The site on RecJ, a single-stranded-DNA-specific exonuclease from Streptococcus, posed a problem of mixed chemistry. Its helices and loops placed hydrophobic side chains among acidic and basic ones, so a binder had to cover nonpolar surface while accommodating the charges beside it. All structures and binding effects described here came from prediction, not experiment.

Target: MAFGQGTLAAEFAQAKQLELAVSLSVNRWNGQTSLQLMLVDARVDGVQLFNVRGKNASLPDGVPQLRFTQPLPDLDNSRAVLIYDLPDDLQELKAILQSHEFEAIYFKNDIARPYYLTGYGSREQFARLYKTIYQFPEFDIRYKLKELASYLKLDPILLVKMIQIFEELGFVTIKDGVMTVNKGAEKKEIDSSLIFQDLKRTVKEQELMALGTVQEMYDYLMER

Starting nanobody: QVQLQESGGGLVQPGGSLRLSCAASGRTFSYYAMGWFRQAPGKGREFVASISSSGGYTDYTDSVKGRFTISRDNAKNTMYLQMNNLKPEDTATYYCARSILPGLRDLGELDAHWGQGTQVTVSS

Modelled complex:
Amino acid sequence: MAFGQGTLAAEFAQAKQLELAVSLSVNRWNGQTSLQLMLVDARVDGVQLFNVRGKNASLPDGVPQLRFTQPLPDLDNSRAVLIYDLPDDLQELKAILQSHEFEAIYFKNDIARPYYLTGYGSREQFARLYKTIYQFPEFDIRYKLKELASYLKLDPILLVKMIQIFEELGFVTIKDGVMTVNKGAEKKEIDSSLIFQDLKRTVKEQELMALGTVQEMYDYLMER
Amino acid sequence: QVQLQESGGGLVQPGGSLRLSCAASGRTFSYYAMGWFRQAPGKGREFVASISSSGGYTDYTDSVKGRFTISRDNAKNTMYLQMNNLKPEDTATYYCARSILPGLRDLGELDAHWGQGTQVTVSS
Repeated sequence: MAFGQGTLAAEFAQAKQLELAVSLSVNRWNGQTSLQLMLVDARVDGVQLFNVRGKNASLPDGVPQLRFTQPLPDLDNSRAVLIYDLPDDLQELKAILQSHEFEAIYFKNDIARPYYLTGYGSREQFARLYKTIYQFPEFDIRYKLKELASYLKLDPILLVKMIQIFEELGFVTIKDGVMTVNKGAEKKEIDSSLIFQDLKRTVKEQELMALGTVQEMYDYLMER
Repeated sequence: QVQLQESGGGLVQPGGSLRLSCAASGRTFSYYAMGWFRQAPGKGREFVASISSSGGYTDYTDSVKGRFTISRDNAKNTMYLQMNNLKPEDTATYYCARSILPGLRDLGELDAHWGQGTQVTVSS
């Protein structure tokens, strides 16, 4: 049987000699000591990289965890780190990794707000929103936001971002929750919005951190 | 995670003043509207004030108009709430939040980021 992405299994079946990169750790529980072997997914610049993003992945014992929803641990003397979840601003994680000399990094990368699943808006979606608000030039977002999202078939959070982008660019004005189209507004590209640029970067970063290889993630996080 | 940190709460007599601060982390503070909400014991969270990303538009709940002033300093990534002529009914935990749209008072279904809260107690 041919494996779509499983050529590694065929290589193991043909090999006369296998070499595996593993990490050894000591686990202590209730006065017992045990030895753990963890398969190293990659080594980059002398750093061992481990992919633990799957829900069935084993997590290492005794490794400090970065949980950005909680106070972060003291890392000054640590040789390893587990990235449990991602911060909203990935620059925070980059700063931590670049200021320490870790020998091992475990990527769990839980994403609390997965913008990469809803995207940053297509040209067609922005055009449909503009056409709709131009046809209905006063819109009370306090009461009708969900109806507009349903009509446009958009996730409400994406719609809010798109409205913020329009406000930033001067296409709409919002006062007391009422959105009004600015019919004389200067033409501007969506790409010139700082909100859009930030959302697009977030989506692309989350795609990398959720779907990328450990080497690709490490390279991005260590890039200055 | 956007991290919002409130400070400046405390115990104050009726008629007194406090200034609350909300320091924000991250590179997007100046892009977004911000707000103050409060929660008294046994009550739901209620809107207090909001301010647009530029600071040019503000909104207040009726009970604080003329007494409270919201402001922001985008260079310092900080929002403020100046509370004057404080009354016992202003006693609550005050939260800052990153509001996505100016004037939107119900953030429960929208992507609001909340701070940890700071206690304000107005008591004789």

Residues are numbered sequentially along each chain, not by an antibody scheme. Each step mutated the nanobody and was compared with the parent, the best design up to that point.

## Step 1: Arg27

Changing Arg27 to Lys in CDR1 reduced predicted binding. The arginine had formed a salt bridge with target Asp89, despite lying near target Arg201. Lysine kept the charge, but the variant had no reliable pose, so any need for arginine's reach or broader hydrogen bonding remained an inference.

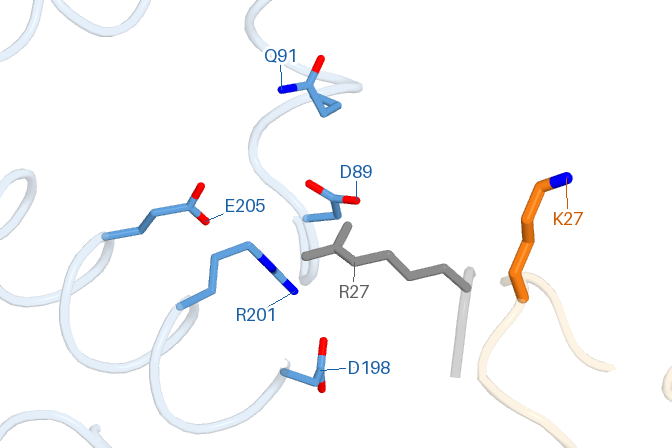
Arg27 to Lys near Asp89 and Arg201, with the old side chain gray, the new one orange and target residues blue. Only one of the repeated predictions is pictured each time, with dashes for its possible hydrogen bonds; the text goes by what most predictions agree on, which may be fewer bonds.

## Step 2: Tyr31, Leu104 and His113

Tyr31 to Trp in CDR1, with Leu104 to His and His113 to Lys in CDR3, improved predicted binding. Tyr31 had rested against target Leu194 and Asp198, and the larger indole also reached Ile195. Position 104 stayed peripheral, grazing target Arg142. Lys113 gave up histidine's hydrogen bond to target Arg113 and put a like charge beside it. The added nonpolar contact may have helped, but no mutation could be credited alone. This variant became the parent.

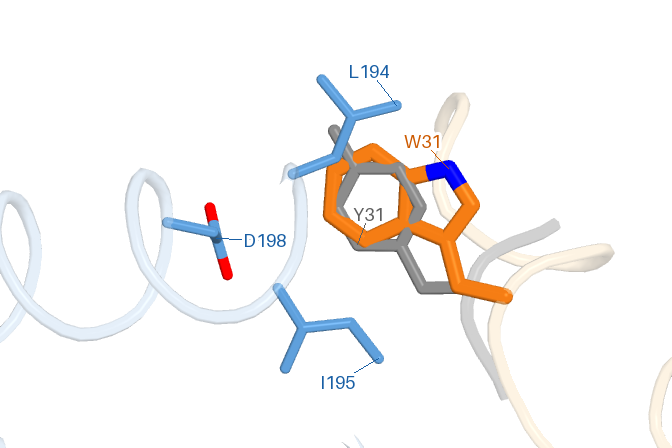
Tyr31 to Trp beside target Leu194, Ile195 and Asp198.

## Step 3: Thr58, Leu101 and Arg105

Predicted affinity was much lower with Thr58 to His in CDR2 plus Leu101 to Lys and Arg105 to Met in CDR3. Thr58 had only brushed target Asp176, and Arg105 had lain against target Arg142. Leu101 had nestled among target Ile141, Val160 and Ile163, where a charge would probably be costly. The model could not place the variant with confidence, leaving that explanation tentative.

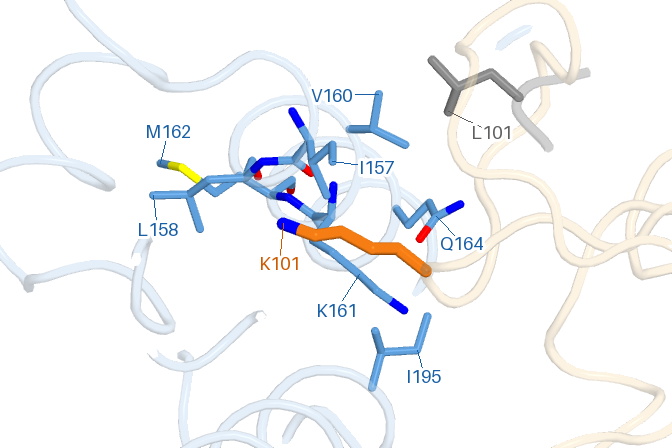
Leu101 to Lys, overlaid on the parent's pose, near target Val160, Lys161 and Gln164.

## Step 4: Trp31

The calculation strongly disfavored Trp31 to Leu. Leucine still met target Leu194 and Ile195 but lost Asp198, and neighboring Tyr32 lost its hydrogen bond to target Lys161. Hydrophobicity alone seemed a poor substitute for a broad ring.

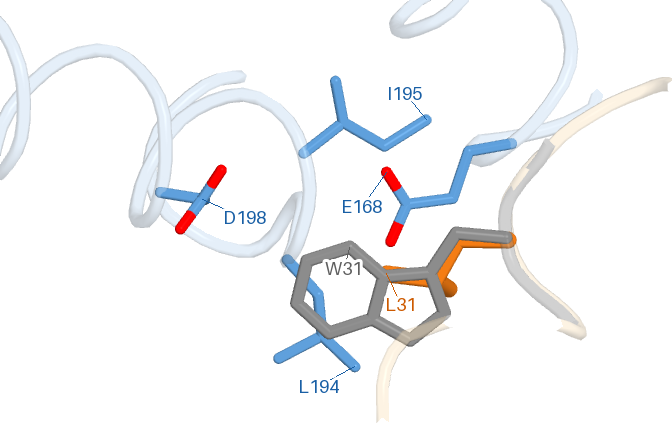
Trp31 to Leu near target Leu194, Ile195 and Asp198.

## Step 5: Leu101, Arg105 and Asp111

Together, Leu101 to Phe, Arg105 to Lys and Asp111 to Phe in CDR3 were expected to reduce affinity greatly. Asp111 had formed salt bridges with target Arg113 and Lys161 and a hydrogen bond with Tyr115, none of which phenylalanine could supply. Position 101 also gained bulk, while 105 kept its charge. No dependable pose emerged, and the effects could not be separated.

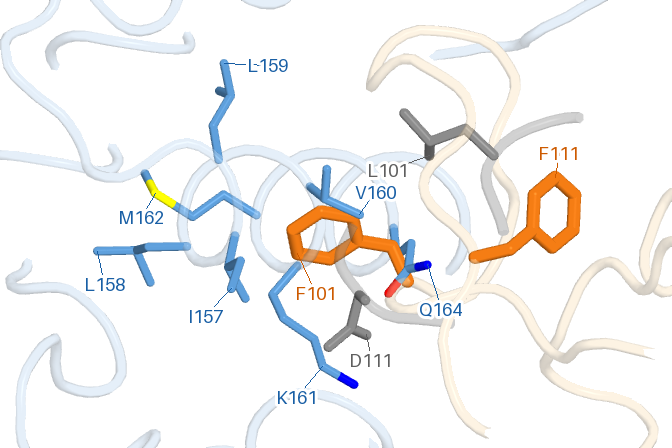
Leu101 to Phe and Asp111 to Phe, overlaid on the parent's pose, with target Ile157, Val160 and Lys161.

## Step 6: His104

Reverting His104 to Leu sharply reduced predicted binding. Histidine had made only glancing contact with target Arg142. Leucine found no consistent partner, and the nanobody adopted a different pose. So marginal a contact did not explain the loss.

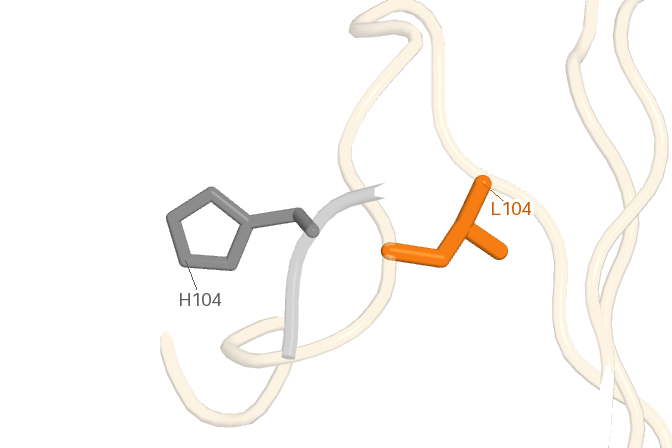
His104 to Leu, with the parent overlaid on the new pose and no target residue close enough to draw.

## Step 7: Ile100

Ile100 to Trp in CDR3 gave far lower predicted affinity. Isoleucine had just skimmed target Gln164, and the variant could not be positioned reliably. Sparse contact apparently did not mean there was room for an indole.

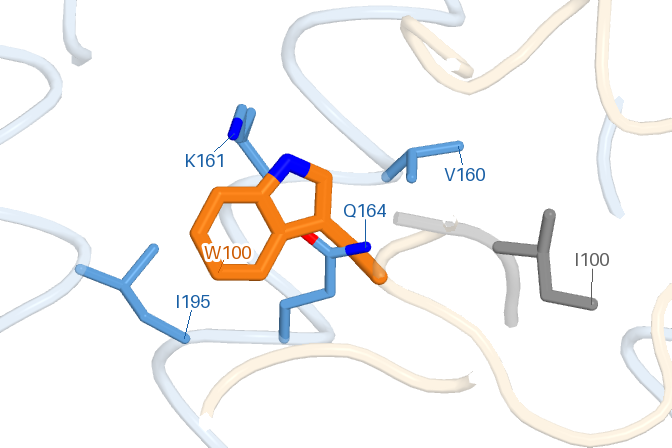
Ile100 to Trp, overlaid on the parent's pose, near target Val160, Lys161 and Gln164.

## Step 8: Ala112

Ala112 to Pro in CDR3 was disfavored by the calculation. Alanine's backbone had hydrogen-bonded to target Arg113, whereas proline made no lasting contact. The pose shifted: Glu109 gained a salt bridge to target Lys146, but Tyr32 lost its bond to target Lys161. Proline restricts the backbone and lacks an amide hydrogen, either of which could have mattered.

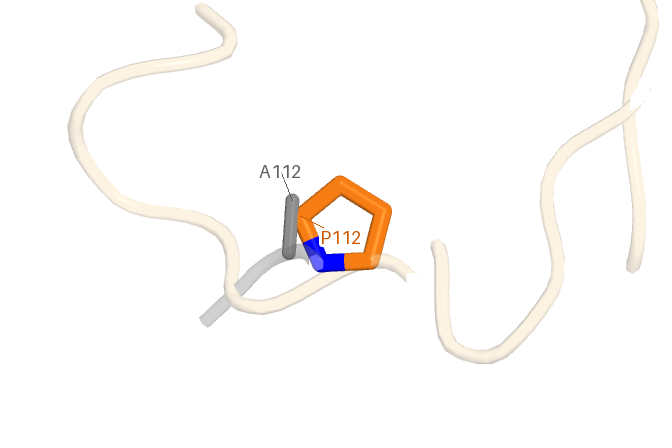
Ala112 to Pro, with no target residue near enough to show.

## Step 9: Asp59, Gly103 and Leu110

Predicted binding fell steeply with Asp59 to His in CDR2 plus Gly103 to Ile and Leu110 to Asn in CDR3. Asp59 had lacked a steady partner, and Gly103 had grazed target Arg142 and Gly177. Leu110 had covered target Pro156 and Ile157, a poor match for a polar amide. Losing glycine's flexibility might also have hurt, but the pose was too uncertain to tell.

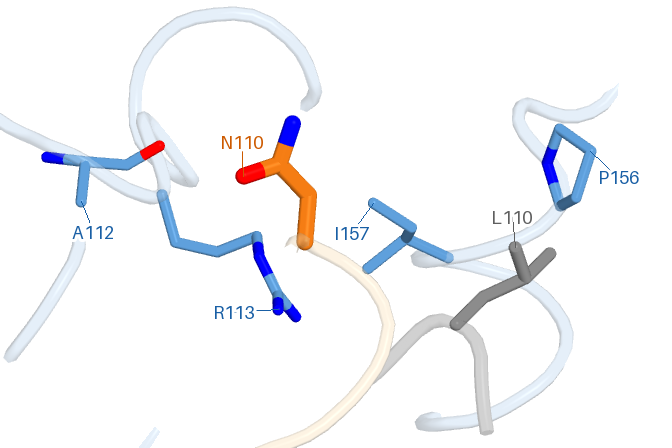
Leu110 to Asn, overlaid on the parent's pose, near target Arg113, Pro156 and Ile157.

## Step 10: Leu110

On its own, Leu110 to Ala greatly lowered predicted affinity. No trustworthy pose was found. Alanine could in principle have kept leucine's backbone hydrogen bond to target Arg113, so the likelier loss was the nonpolar bulk over target Pro156 and Ile157.

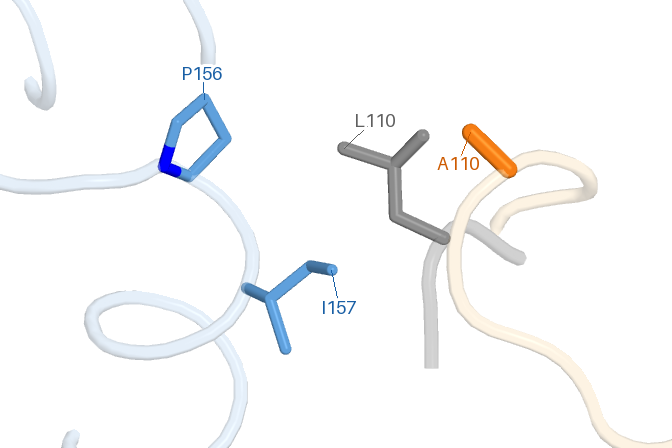
Leu110 to Ala, overlaid on the parent's pose, beside target Pro156 and Ile157.

## Step 11: Ser99

The calculation strongly favored Ser99 to Arg in CDR3. Serine had lightly touched target Gln164, and arginine held no steady target contact, so direct interactions did not explain the gain. Nearby, Ile100 settled against target Val160 and Lys161 and Trp31's backbone hydrogen-bonded to target Gln164, although Tyr32 and Pro102 lost some packing. Arginine may have acted indirectly by organizing the loops. This variant became the parent.

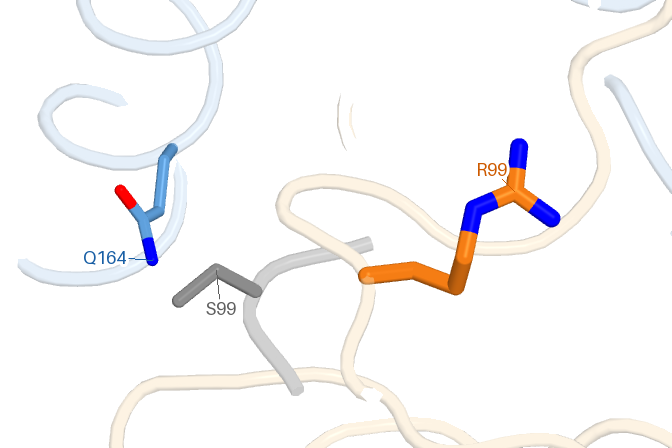
Ser99 to Arg near target Gln164.

## Step 12: Leu101

Leu101 to Phe, this time alone, was expected to reduce affinity substantially. Leucine had fitted against target Val160, Ile163 and Gln164, while the variant had no credible pose. As phenylalanine is also hydrophobic, size or shape was the probable obstacle.

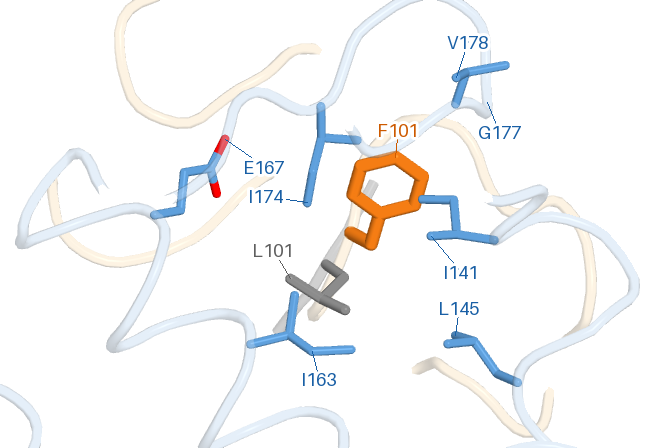
Leu101 to Phe, overlaid on the parent's pose, near target Ile141, Leu145, Ile163 and Ile174.

## Step 13: Trp31, Tyr32 and Tyr57

Trp31 to Pro and Tyr32 to Asn in CDR1, with Tyr57 to His in CDR2, left predicted binding greatly reduced. Trp31 had covered the target's Leu194 patch, and Tyr32 had hydrogen-bonded to target Lys161. Tyr57 had lain along target Lys175 and Asp176, bonding to the latter's backbone. Every replacement was smaller, but with the pose unresolved, none could be singled out.

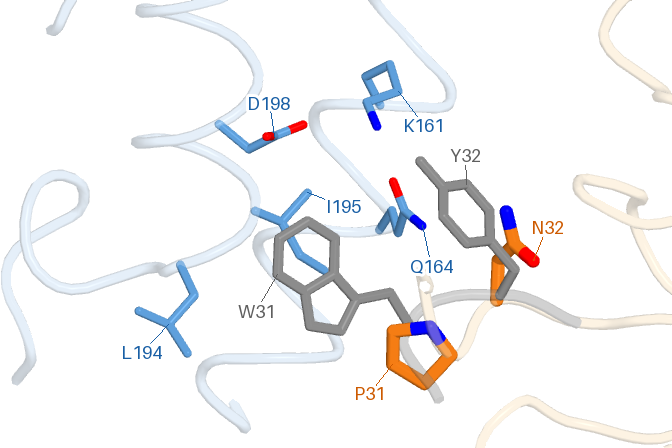
Trp31 to Pro and Tyr32 to Asn, overlaid on the parent's pose, near target Lys161, Gln164 and Leu194.

## Step 14: Trp31, His104 and Lys113

Reverting Trp31 to Tyr, His104 to Leu and Lys113 to His left predicted binding essentially unchanged. Tyrosine preserved tryptophan's contacts. Leu104 touched target Leu145, as histidine had, and added Ile141 and Val160. His113 traded lysine's salt bridge with target Asp88 for packing against target Arg113. With Arg99 present, the step 2 mutations thus offered no clear joint advantage, and the penalty for Leu104 in step 6 appeared to depend on context. The parent was retained.

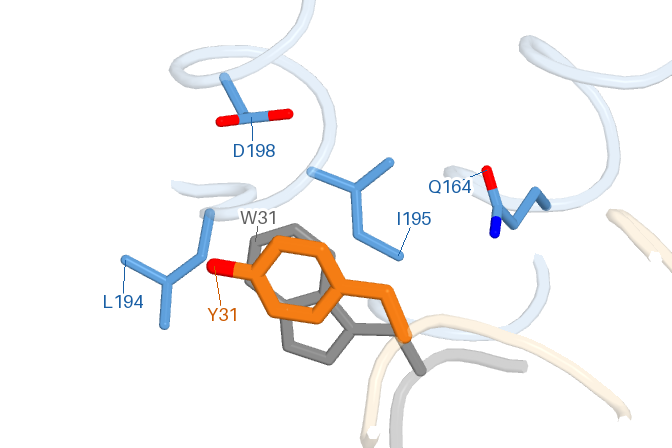
Trp31 to Tyr beside target Gln164, Leu194, Ile195 and Asp198.

## Step 15: Trp31, Tyr57 and Asp106

Predicted affinity was lower for Trp31 to Tyr, Tyr57 to Gln and, in CDR3, Asp106 to Asn. Tyr31 lost target Ile195 and the Gln164 bond, and Gln57 had no regular partner. Asp106 had hydrogen-bonded to the backbone of target Lys144, Leu145 and Lys146, whereas asparagine bonded only to that of Arg142. A carboxylate suits backbone amides at the start of a helix, making its loss a plausible, though unisolated, cause.

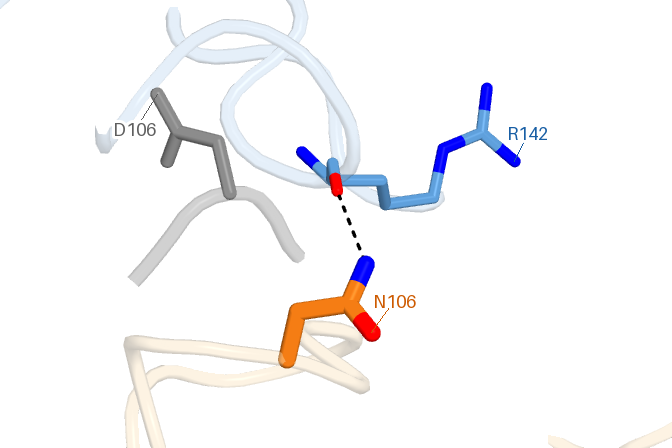
Asp106 to Asn near target Arg142, with the parent overlaid on the new pose.

## Step 16: Trp31

In the Arg99 parent, Trp31 to Leu markedly reduced predicted binding. Leucine kept target Leu194 and Asp198 but lost Ile195 and the backbone bond to Gln164, while Arg105 lost its backbone bond to target Arg142. The lost contacts differed from step 4, but both results suggested a preference for an aromatic ring.

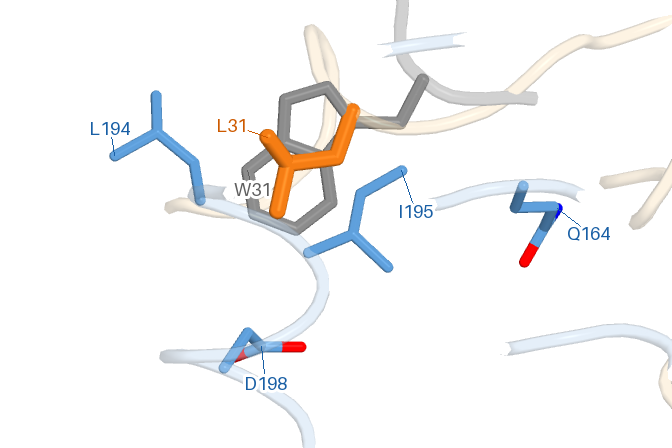
Trp31 to Leu with target Gln164, Leu194, Ile195 and Asp198.

## What the predictions favored

The best design came from step 11 and carried Tyr31 to Trp, Ser99 to Arg, Leu104 to His and His113 to Lys. Its interface was modelled with confidence, and its predicted binding was far better than the starting nanobody's.

Final nanobody: QVQLQESGGGLVQPGGSLRLSCAASGRTFSWYAMGWFRQAPGKGREFVASISSSGGYTDYTDSVKGRFTISRDNAKNTMYLQMNNLKPEDTATYYCARRILPGHRDLGELDAKWGQGTQVTVSS

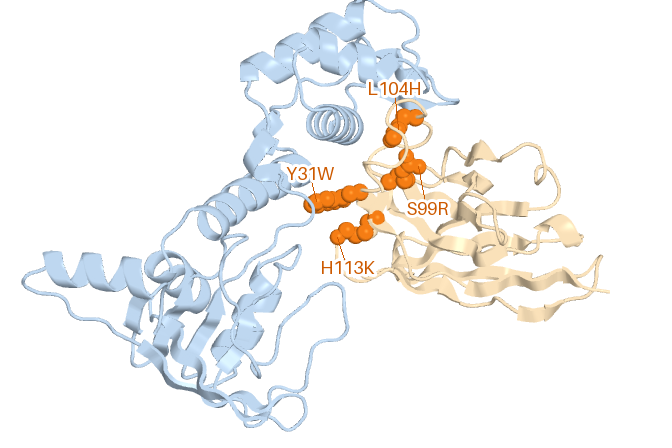
The final complex, with the target pale blue, the nanobody pale orange and mutated side chains as orange spheres.

The predictions favored aliphatic side chains at CDR3 positions 100, 101 and 110, against the target surface formed by Ile157, Val160 and Ile163. They also favored an aromatic residue at 31 over target Leu194, and arginine at 99, apparently for indirect support. Polar contacts surrounded this core: nanobody Arg27 to target Asp89, and the Ala112 backbone to target Arg113. Nanobody Tyr32, Tyr57 and Asp106 looked worth keeping too, though they were mutated only in combinations. The preferences at 104 and 113 were less settled.

The changes to avoid, by these calculations, were bulky rings at 100 or 101, a shortened side chain at 110, leucine at 31, proline at 112 and even the conservative lysine at 27.